Substitutions in an antibody Fv designed against Trametes C-factor

The target is C-factor from Trametes, possibly a single domain of it: MASKKTIVHVSSTGGSLGSIERVGARLVSYGMSKTALNMLARKQQAERPDFTILTVCPGWVKTGLGGDAAPLEPSESVAGLMKIITSATESDKGKYVRYNGEIIPW

The starting Fv, with each chain numbered sequentially, is: VH: EVKLEESGGGLVQPGGSMKLSCAASGFTFSDYDMDWVRQSPEKGLEWVAEIDPKEFNYATNYAESVKGRFTISRDDSRSVVYLQMNNLKPEDTGIYYCTGDDFEYWGQGTTLTVSS VL: DIVLTQSPASLAVSLGQRATISCRASESLENYIFAELNWFQQKAGQPPKFLIYAASNLMSGVPARFSGSGSGTDFSLIIHPVEEDDTAVYFCQQHNLTSATFGGGTKLEIK

Modelled complex:
């Protein structure tokens, strides 16, 4: 296949309106910013059906920002995200996915 | 012909440690995910751990029941995958299979018995 | 983790008849971008053998009398007609990006 046209947005489960009962009410500003990004991703896929637009959650990762208490090593998150990006097909356009492959409700 | 051969099993007391090895041949080992799966009469087949190839930075995944106690690793130059098992429990008893290429290739297994 | 529940635990089927083995997942595999339901055969003293991937696709060399179906949470393995060589334990397995789980197994005996 010729090179595919893929755009990946790094979002979070915290931006998922469908997950609010599970995720809870904390981090409102962060959640709102990620919901805004989610809207951008959805509109972008609608406008450019020739692109594969994927929205991903990297999980809670051990970084300077995520902290040492985070359960996930950066290499684990990146490996999962890379598998998703490289393996996605036409049927996966516009999906919102966690690094482990779990499809996140918008 | 693809061959996977596990070794290193035996009898060990609870709280002990054991390291399993799996020698691979007949395929380009460095290109494939490798997994450990164990089998016991009580729990049947149970996936234990996975290690990615170099392309995915040797990332690992573990079953919750072994996370923090088991470490999977690989040596691509020798075509061997390892499973270091610490703080062993009686429920870890079983036949340990090495498997590759998304469970297409399996070894014959090596038996671990964790008993007082 | 996704729990797979197989039924029945064992069955005995007459030569030439149909065997049906069920596998139920604790949540829809459609909740995962790459999750697949697979079937394995294990004969006494041997490691498991891969039979069917992605619910219904036969692995190379597997006879056409094996078939699989299902989606979401409910899946079936059908063997028709059953032959003596089919005496084995059959396992369903789900495999997704970061984990795998197996069903408890179904022992098939030929009467």
């Amino acid at each position: 296949m010729a090179s595919k046209k893929t755009i990946v947005h790094v979002s979070s489960t915290g931006g998922s309106l469908g997950s609010i009962e599970r995720v809870g009410a904390r981090l409102v500003s962060y959640g709102m910013s990620k919901t805004a990004l989610n809207m951008l991703a959805r509109k972008q896929q609608a406008e450019r059906p020739d692109f594969t637009i994927l929205t991903v959650c990297p999980g809670w990762v051990k970084t300077g920002l995520g902290g040492d208490a985070a359960p996930l090593e950066p290499s684990e998150s990146v490996a999962g995200l890379m598998k998703i990006i490289t393996s996605a097909t036409e049927s996966d356009k516009g999906k919102y996915v966690r690094y482990n492959g779990e499809i996140i409700p918008w | 012909e693809v061959k996977l051969e596990e070794s290193g099993g035996g009898l060990v007391q609870p709280g002990g440690s054991m390291k399993l090895s799996c020698a691979a041949s007949g395929f380009t080992f460095s290109d494939y995910d490798m997994d450990w799966v164990r089998q016991s009469p009580e729990k049947g087949l149970e996936w234990v751990a996975e290690i990615d190839p170099k392309e995915f930075n040797y990332a690992t995944n573990y079953a919750e029941s072994v996370k923090g106690r088991f470490t999977i690793s690989r040596d691509d130059s020798r075509s061997v995958v390892y499973l270091q098992m610490n703080n062993l429990k009686p429920e870890d008893t079983g036949i340990y299979y090495c498997t590759g290429d998304d469970f297409e290739y399996w070894g014959q297994g090596t038996t671990l018995t964790v008993s007082s | 983790d996704i729990v797979l529940t197989q039924s029945p635990a064992s069955l005995a089927v007459s030569l030439g008849q149909r065997a049906t083995i069920s596998c139920r997942a604790s949540e829809s595999l459609e909740n995962y971008i790459f999750a697949e339901l697979n079937w394995f055969q294990q004969k006494a003293g041997q490691p498991p053998k891969f039979l069917i991937y992605a619910a219904s696709n036969l692995m190379s060399g597997v006879p056409a009398r094996f078939s699989g179906s299902g989606s979401g949470t409910d899946f079936s393995l059908i063997i028709h007609p059953v032959e003596e060589d089919d005496t084995a334990v059959y396992f369903c397995q789900q495999h997704n990006l970061t984990s795998a789980t197996f069903g408890g197994g179904t022992k098939l005996e030929i009467k």

All structures and binding effects here are model predictions, and experiments might show something different.

Trial 1. What happens with heavy-chain A59L and light-chain L97M? Ala59, in CDR-H2, only grazes target Ser75, Glu76 and Ala79, while Leu97, in CDR-L3, rests against target Gly80, Lys83, Ile84, Asn100 and Gly101.

Prediction: The pair is predicted to be helpful and becomes the reference. Leu59 settles against Glu76, and Met97 keeps the old contacts except Gly101. Light-chain Ile33 and Phe34 gain target Ile103 and Ala88, respectively, while light-chain Tyr32 loses Gly101. Longer reach at 59 or flexibility at 97 could explain the gain.

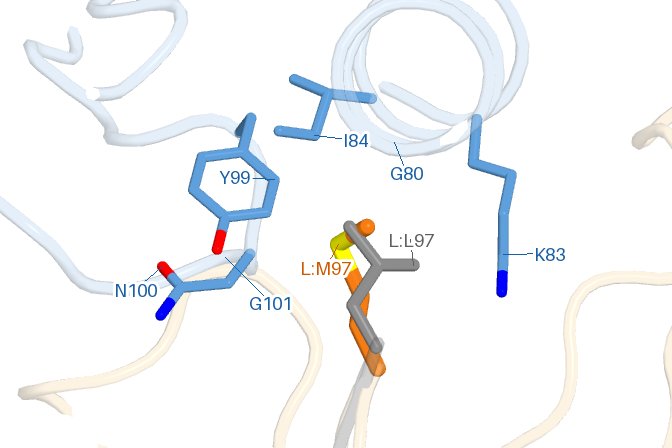
Light-chain L97M near target Gly80, Lys83, Ile84 and Asn100, with the old side chain gray, the new one orange and target residues blue. These views use one predicted model apiece and draw its polar contacts as dashes; the discussion ignores those that don't recur across predictions.

Trial 2. How does the reference respond to heavy-chain E50W and light-chain F34S? Glu50, initially salt-bridged to target Lys83, now just brushes it. Phe34, in CDR-L1, lies against target Ile84, Ser87 and Ala88.

Prediction: These substitutions are predicted to be very harmful, and the complex cannot be placed reliably. Serine may leave the phenyl ring's space empty, or tryptophan may crowd Lys83.

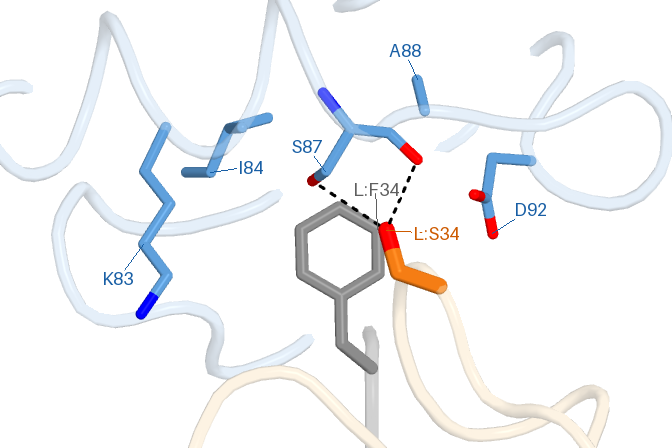
Light-chain F34S beside target Ile84, Ser87 and Ala88.

Trial 3. What about heavy-chain F56W with light-chain F34Y? Phe56, in CDR-H2, covers target Met82 and Lys83 on a helix, and Phe34 meets Ile84, Ser87 and Ala88.

Prediction: The combination is predicted to be very harmful, leaving no dependable binding geometry. Both positions stay aromatic, so the larger ring or the added hydroxyl may fit poorly.

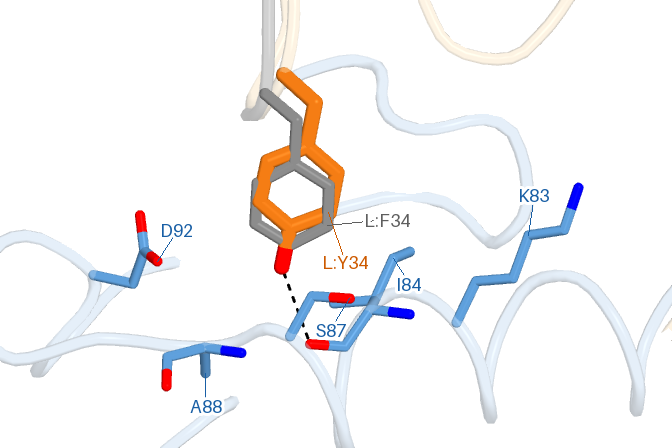
Light-chain F34Y with target Ile84, Ser87 and Ala88.

Trial 4. What follows from light-chain I33L and M97L? Ile33 nestles among target Ile84, Asp92, Lys95, Val97, Gly101 and Ile103, with a backbone-to-backbone hydrogen bond to Gly101. Met97 touches target Gly80, Lys83, Ile84 and Asn100.

Prediction: No trustworthy complex emerges, and the pair is predicted to be severely harmful. Since the starting design accommodates Leu97, suspicion falls on Leu33, which branches farther from the backbone than isoleucine does.

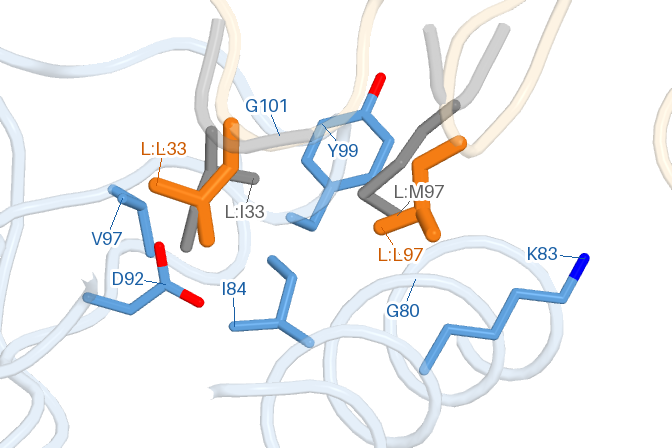
Light-chain I33L and M97L among target Lys83, Ile84, Val97 and Gly101.

Trial 5. How do light-chain T98D and A100S fare? In CDR-L3, Thr98 leans on target Asn100, while Ala100 has no lasting contact with the target.

Prediction: Together they are predicted to be harmful. Asp98 only skims Asn100, and Ser100 stays clear of the target. Trading threonine's methyl group for a charge may loosen the packing, though an indirect effect of Ser100 is possible.

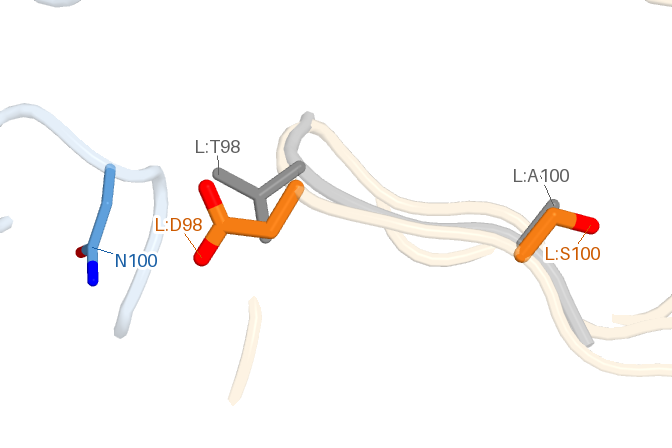
Light-chain T98D and A100S near target Asn100.

Trial 6. What is the effect of heavy-chain F56Y with light-chain F34H? The two phenylalanines contact target Met82 and Lys83, and target Ile84, Ser87 and Ala88, respectively.

Prediction: This pairing is predicted to be harmful. Tyr56 keeps only Lys83, and His34 swaps its packing for a hydrogen bond to target Asp92. Light-chain Met97 gains a backbone hydrogen bond to Lys83, but heavy-chain Leu59 loses Glu76, and light-chain Ile33 loses Asp92 and Lys95. The new polar bonds apparently do not repay the lost packing.

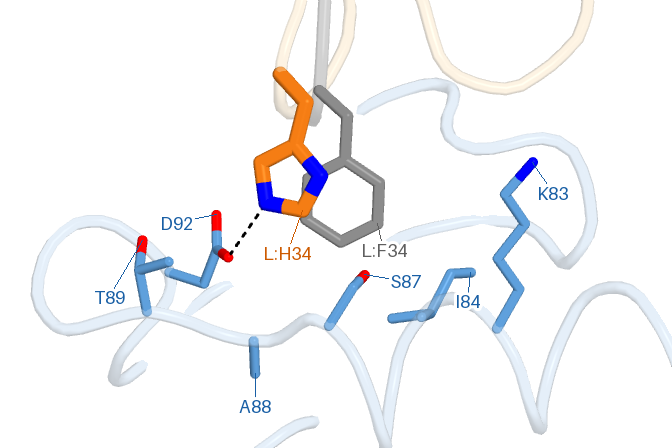
Light-chain F34H with target Ile84, Ser87 and Asp92.

Trial 7. What do heavy-chain F56L and N57M do? Phe56 sits on target Met82 and Lys83, and neighboring Asn57 scarcely reaches target Ser75.

Prediction: The substitutions are predicted to be harmful. Leu56 retains both partners and Met57 adds target Val78, so the contacts do not explain the decline.

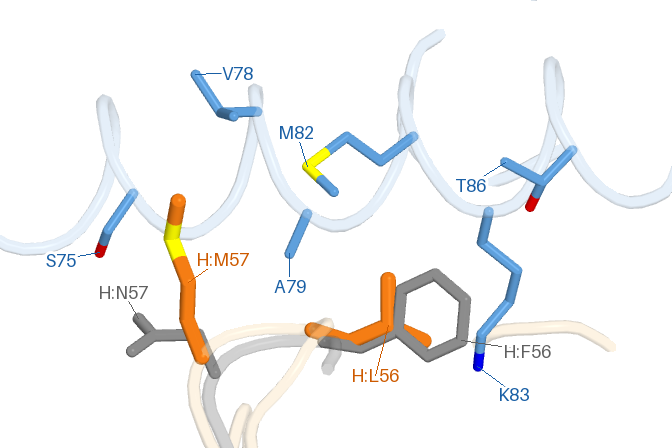
Heavy-chain F56L and N57M along target Val78, Met82 and Lys83.

Trial 8. How does heavy-chain N57S combine with light-chain F34A? Asn57 has a marginal contact with target Ser75, whereas Phe34 is pressed against Ile84, Ser87 and Ala88.

Prediction: The result is predicted to be very harmful, with no reliable placement on the target. Asn57 has little contact to lose, which makes removal of the ring at 34 the likelier cause.

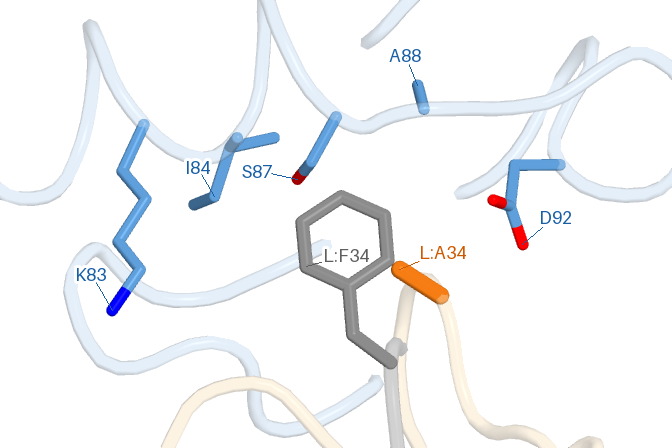
Light-chain F34A facing target Ile84, Ser87 and Ala88.

Trial 9. What comes of heavy-chain E55K and N57L? In CDR-H2, Glu55 makes no consistent target contact, and Asn57 only grazes target Ser75.

Prediction: This variant is predicted to be helpful and replaces the reference. Leu57 lies against target Ala79 and Lys55 brushes Met82, although light-chain Ile33 loses Ile103. Leucine plausibly suits the small nonpolar patch at Ala79, but the charge reversal at 55 may also contribute.

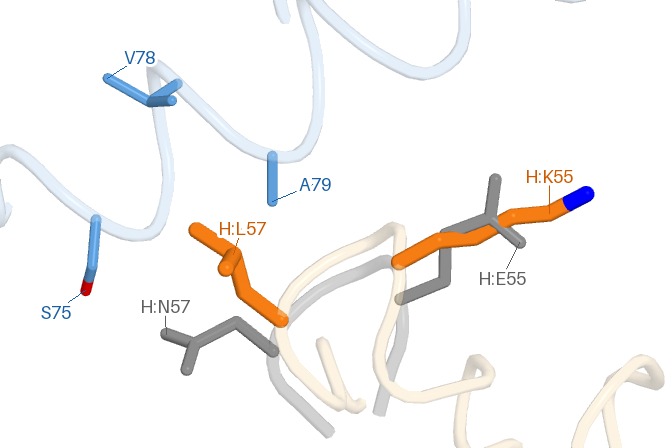
Heavy-chain N57L and E55K near target Ser75, Val78 and Ala79.

Trial 10. What happens with heavy-chain D52W and light-chain F34R? Asp52, in CDR-H2, forms a salt bridge with target Lys83. Phe34 now touches target Asp92 as well as Ile84, Ser87 and Ala88.

Prediction: The pair is predicted to be harmless but brings no clear gain, so the reference stays. Trp52 gives up the salt bridge and spreads over Ala79, Gly80 and Lys83. Arg34 rests on Ser87 and hydrogen-bonds to its backbone, while light-chain Ile33 loses Ile84. The new contacts may roughly offset the losses.

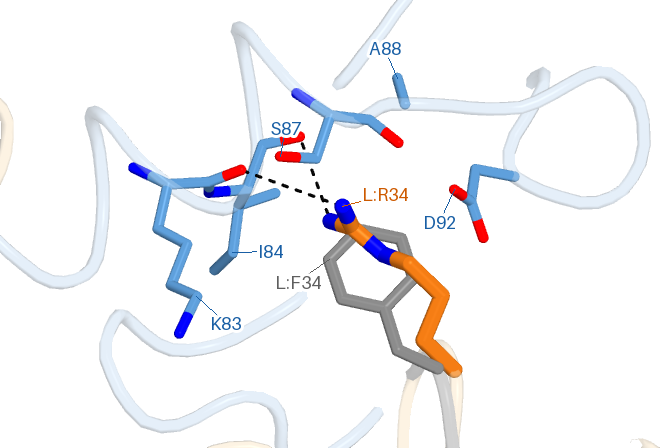
Light-chain F34R beside target Ile84, Ser87 and Asp92.

Trial 11. What about light-chain F34T and T98H? Phe34 contacts target Ile84, Ser87, Ala88 and Asp92, and Thr98 contacts target Asn100.

Prediction: The change is predicted to be severely harmful, and the docking becomes uncertain. Like serine and alanine, threonine may be too short for position 34, though each was tried alongside another substitution.

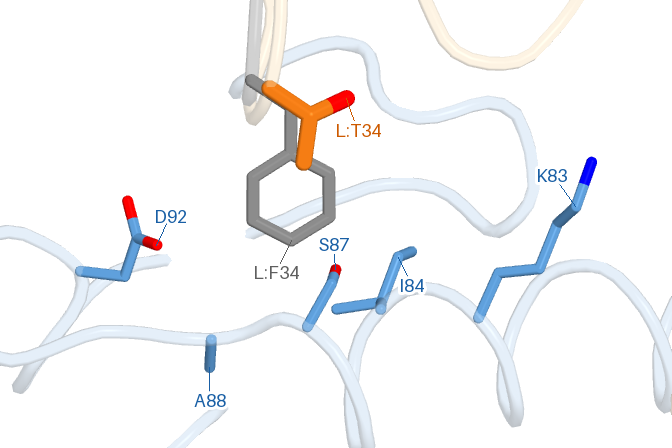
Light-chain F34T with target Ile84, Ser87, Ala88 and Asp92.

Trial 12. How do heavy-chain D33E and F56I affect the design? Asp33, in CDR-H1, has no stable target contact, while Phe56 covers target Met82 and Lys83.

Prediction: They are predicted to be neutral overall and are not kept. The longer Glu33 reaches Lys83 to form a salt bridge, and Ile56 holds only Lys83. Heavy-chain Leu57 picks up Met82 and light-chain Met97 gains a backbone hydrogen bond to Lys83, but heavy-chain Leu59 loses Glu76. These gains and losses seem to cancel.

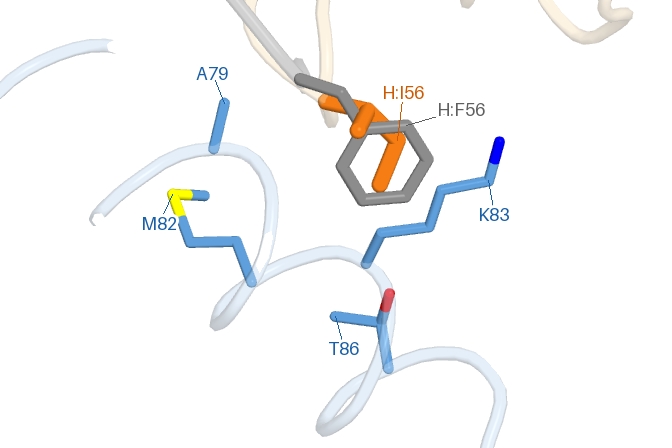
Heavy-chain F56I near target Met82 and Lys83.

Trial 13. What is the effect of heavy-chain F56Y with light-chain Y32W? Phe56 lies over target Met82 and Lys83, and Tyr32, in CDR-L1, touches target Glu102.

Prediction: The two are predicted to be helpful, making this the new reference. Tyr56 keeps both partners and hydrogen-bonds to target Thr86. The broader Trp32 spans Asn100, Gly101 and Glu102 in a target loop. Both gains are plausible contributors. Tyr56 makes no such bond in trial 6, so its value probably depends on the surrounding residues.

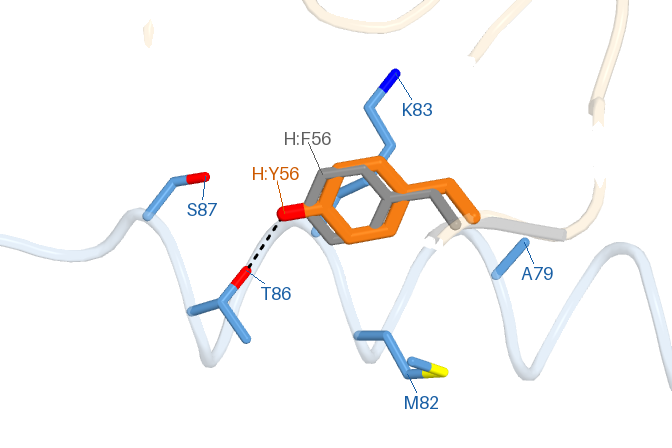
Heavy-chain F56Y with target Met82, Lys83 and Thr86.

Trial 14. What do light-chain I33V and F34W do? Ile33 touches target Ile84, Asp92, Lys95, Val97 and Gly101 and is backbone-bonded to Gly101. Phe34 meets Ile84, Ser87, Ala88 and Asp92.

Prediction: This combination is predicted to be harmful. Val33 keeps Val97, Gly101 and the backbone bond and gains Ile103, but loses its other partners. Trp34 retains Ile84 and Ser87 and hydrogen-bonds to Asp92. Heavy-chain Tyr56 loses Met82 and shifts its hydrogen bond from Thr86 to Ser87, heavy-chain Leu59 loses Glu76, and light-chain Met97 gains Gly101. A smaller side chain beside a larger one may unsettle the fit across both chains.

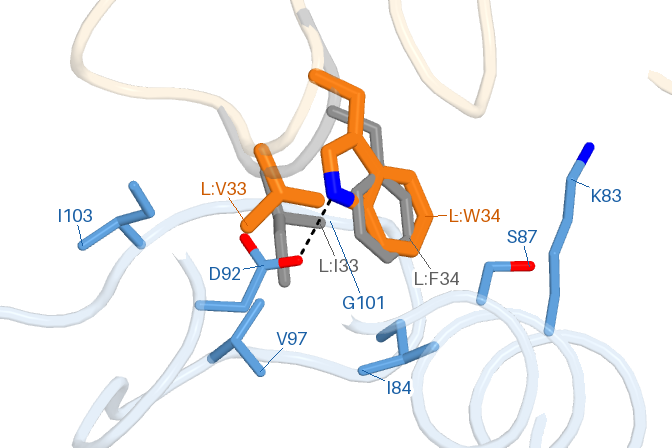
Light-chain I33V and F34W among target Ile84, Asp92, Val97 and Gly101.

Trial 15. What follows from heavy-chain Y56D and light-chain I33G? Tyr56 covers target Met82 and Lys83 and bonds to Thr86, while Ile33 sits among Ile84, Asp92, Lys95, Val97 and Gly101.

Prediction: The substitutions are predicted to be very harmful, yielding no credible complex. Glycine removes a well-surrounded side chain and aspartate replaces a ring with a short charged group, so either loss of packing could be responsible.

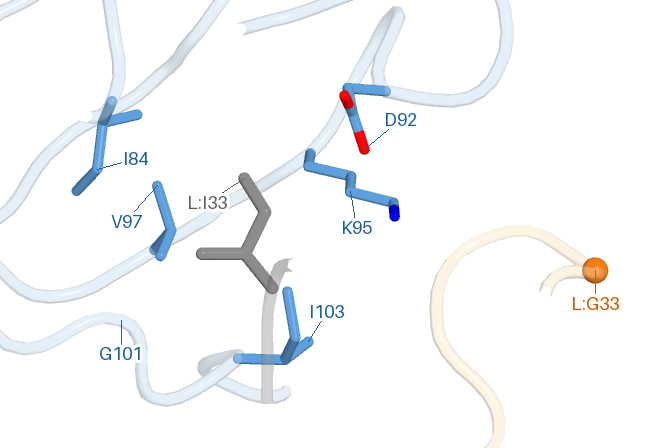
Light-chain I33G, overlaid on the reference pose, with target Ile84, Val97 and Gly101.

The best design overall comes from trial 13 and carries heavy-chain E55K, F56Y, N57L and A59L with light-chain Y32W and L97M. It is predicted to be much better than the start, with moderate confidence in the interface. Its sequence is: VH: EVKLEESGGGLVQPGGSMKLSCAASGFTFSDYDMDWVRQSPEKGLEWVAEIDPKKYLYLTNYAESVKGRFTISRDDSRSVVYLQMNNLKPEDTGIYYCTGDDFEYWGQGTTLTVSS VL: DIVLTQSPASLAVSLGQRATISCRASESLENWIFAELNWFQQKAGQPPKFLIYAASNLMSGVPARFSGSGSGTDFSLIIHPVEEDDTAVYFCQQHNMTSATFGGGTKLEIK

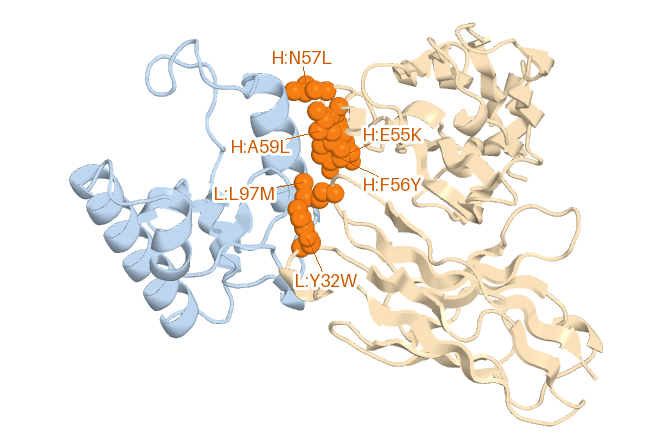
The final complex, with the target pale blue, the binder pale orange and side chains that differ from the start as orange spheres.

For this target, the predictions favor packing along the helical surface from Ser75 to Ser87 and against the loop from Asn100 to Ile103. On the heavy chain, they favor leucines at 57 and 59 near target Ala79, and tyrosine at 56 over Met82 and Lys83, within reach of Thr86. Asp52 pairs with Lys83, although one variant with tryptophan there holds level.

On the light chain, they favor tryptophan at 32 across the target loop, isoleucine at 33 between target Ile84 and Val97, and phenylalanine at 34 against Ile84, Ser87 and Ala88. Backbone hydrogen bonds join light-chain Asn31 to target Ile103 and Ile33 to Gly101, while Met97 and Thr98 both contact target Asn100.

The predictions argue against replacing light-chain Ile33, putting a small side chain at light-chain 34, or giving up packing for a hydrogen bond to target Asp92. Of the replacements for Phe34, only arginine appears in a variant that matches its reference. Because every trial changes two residues, these preferences for individual positions remain inferences.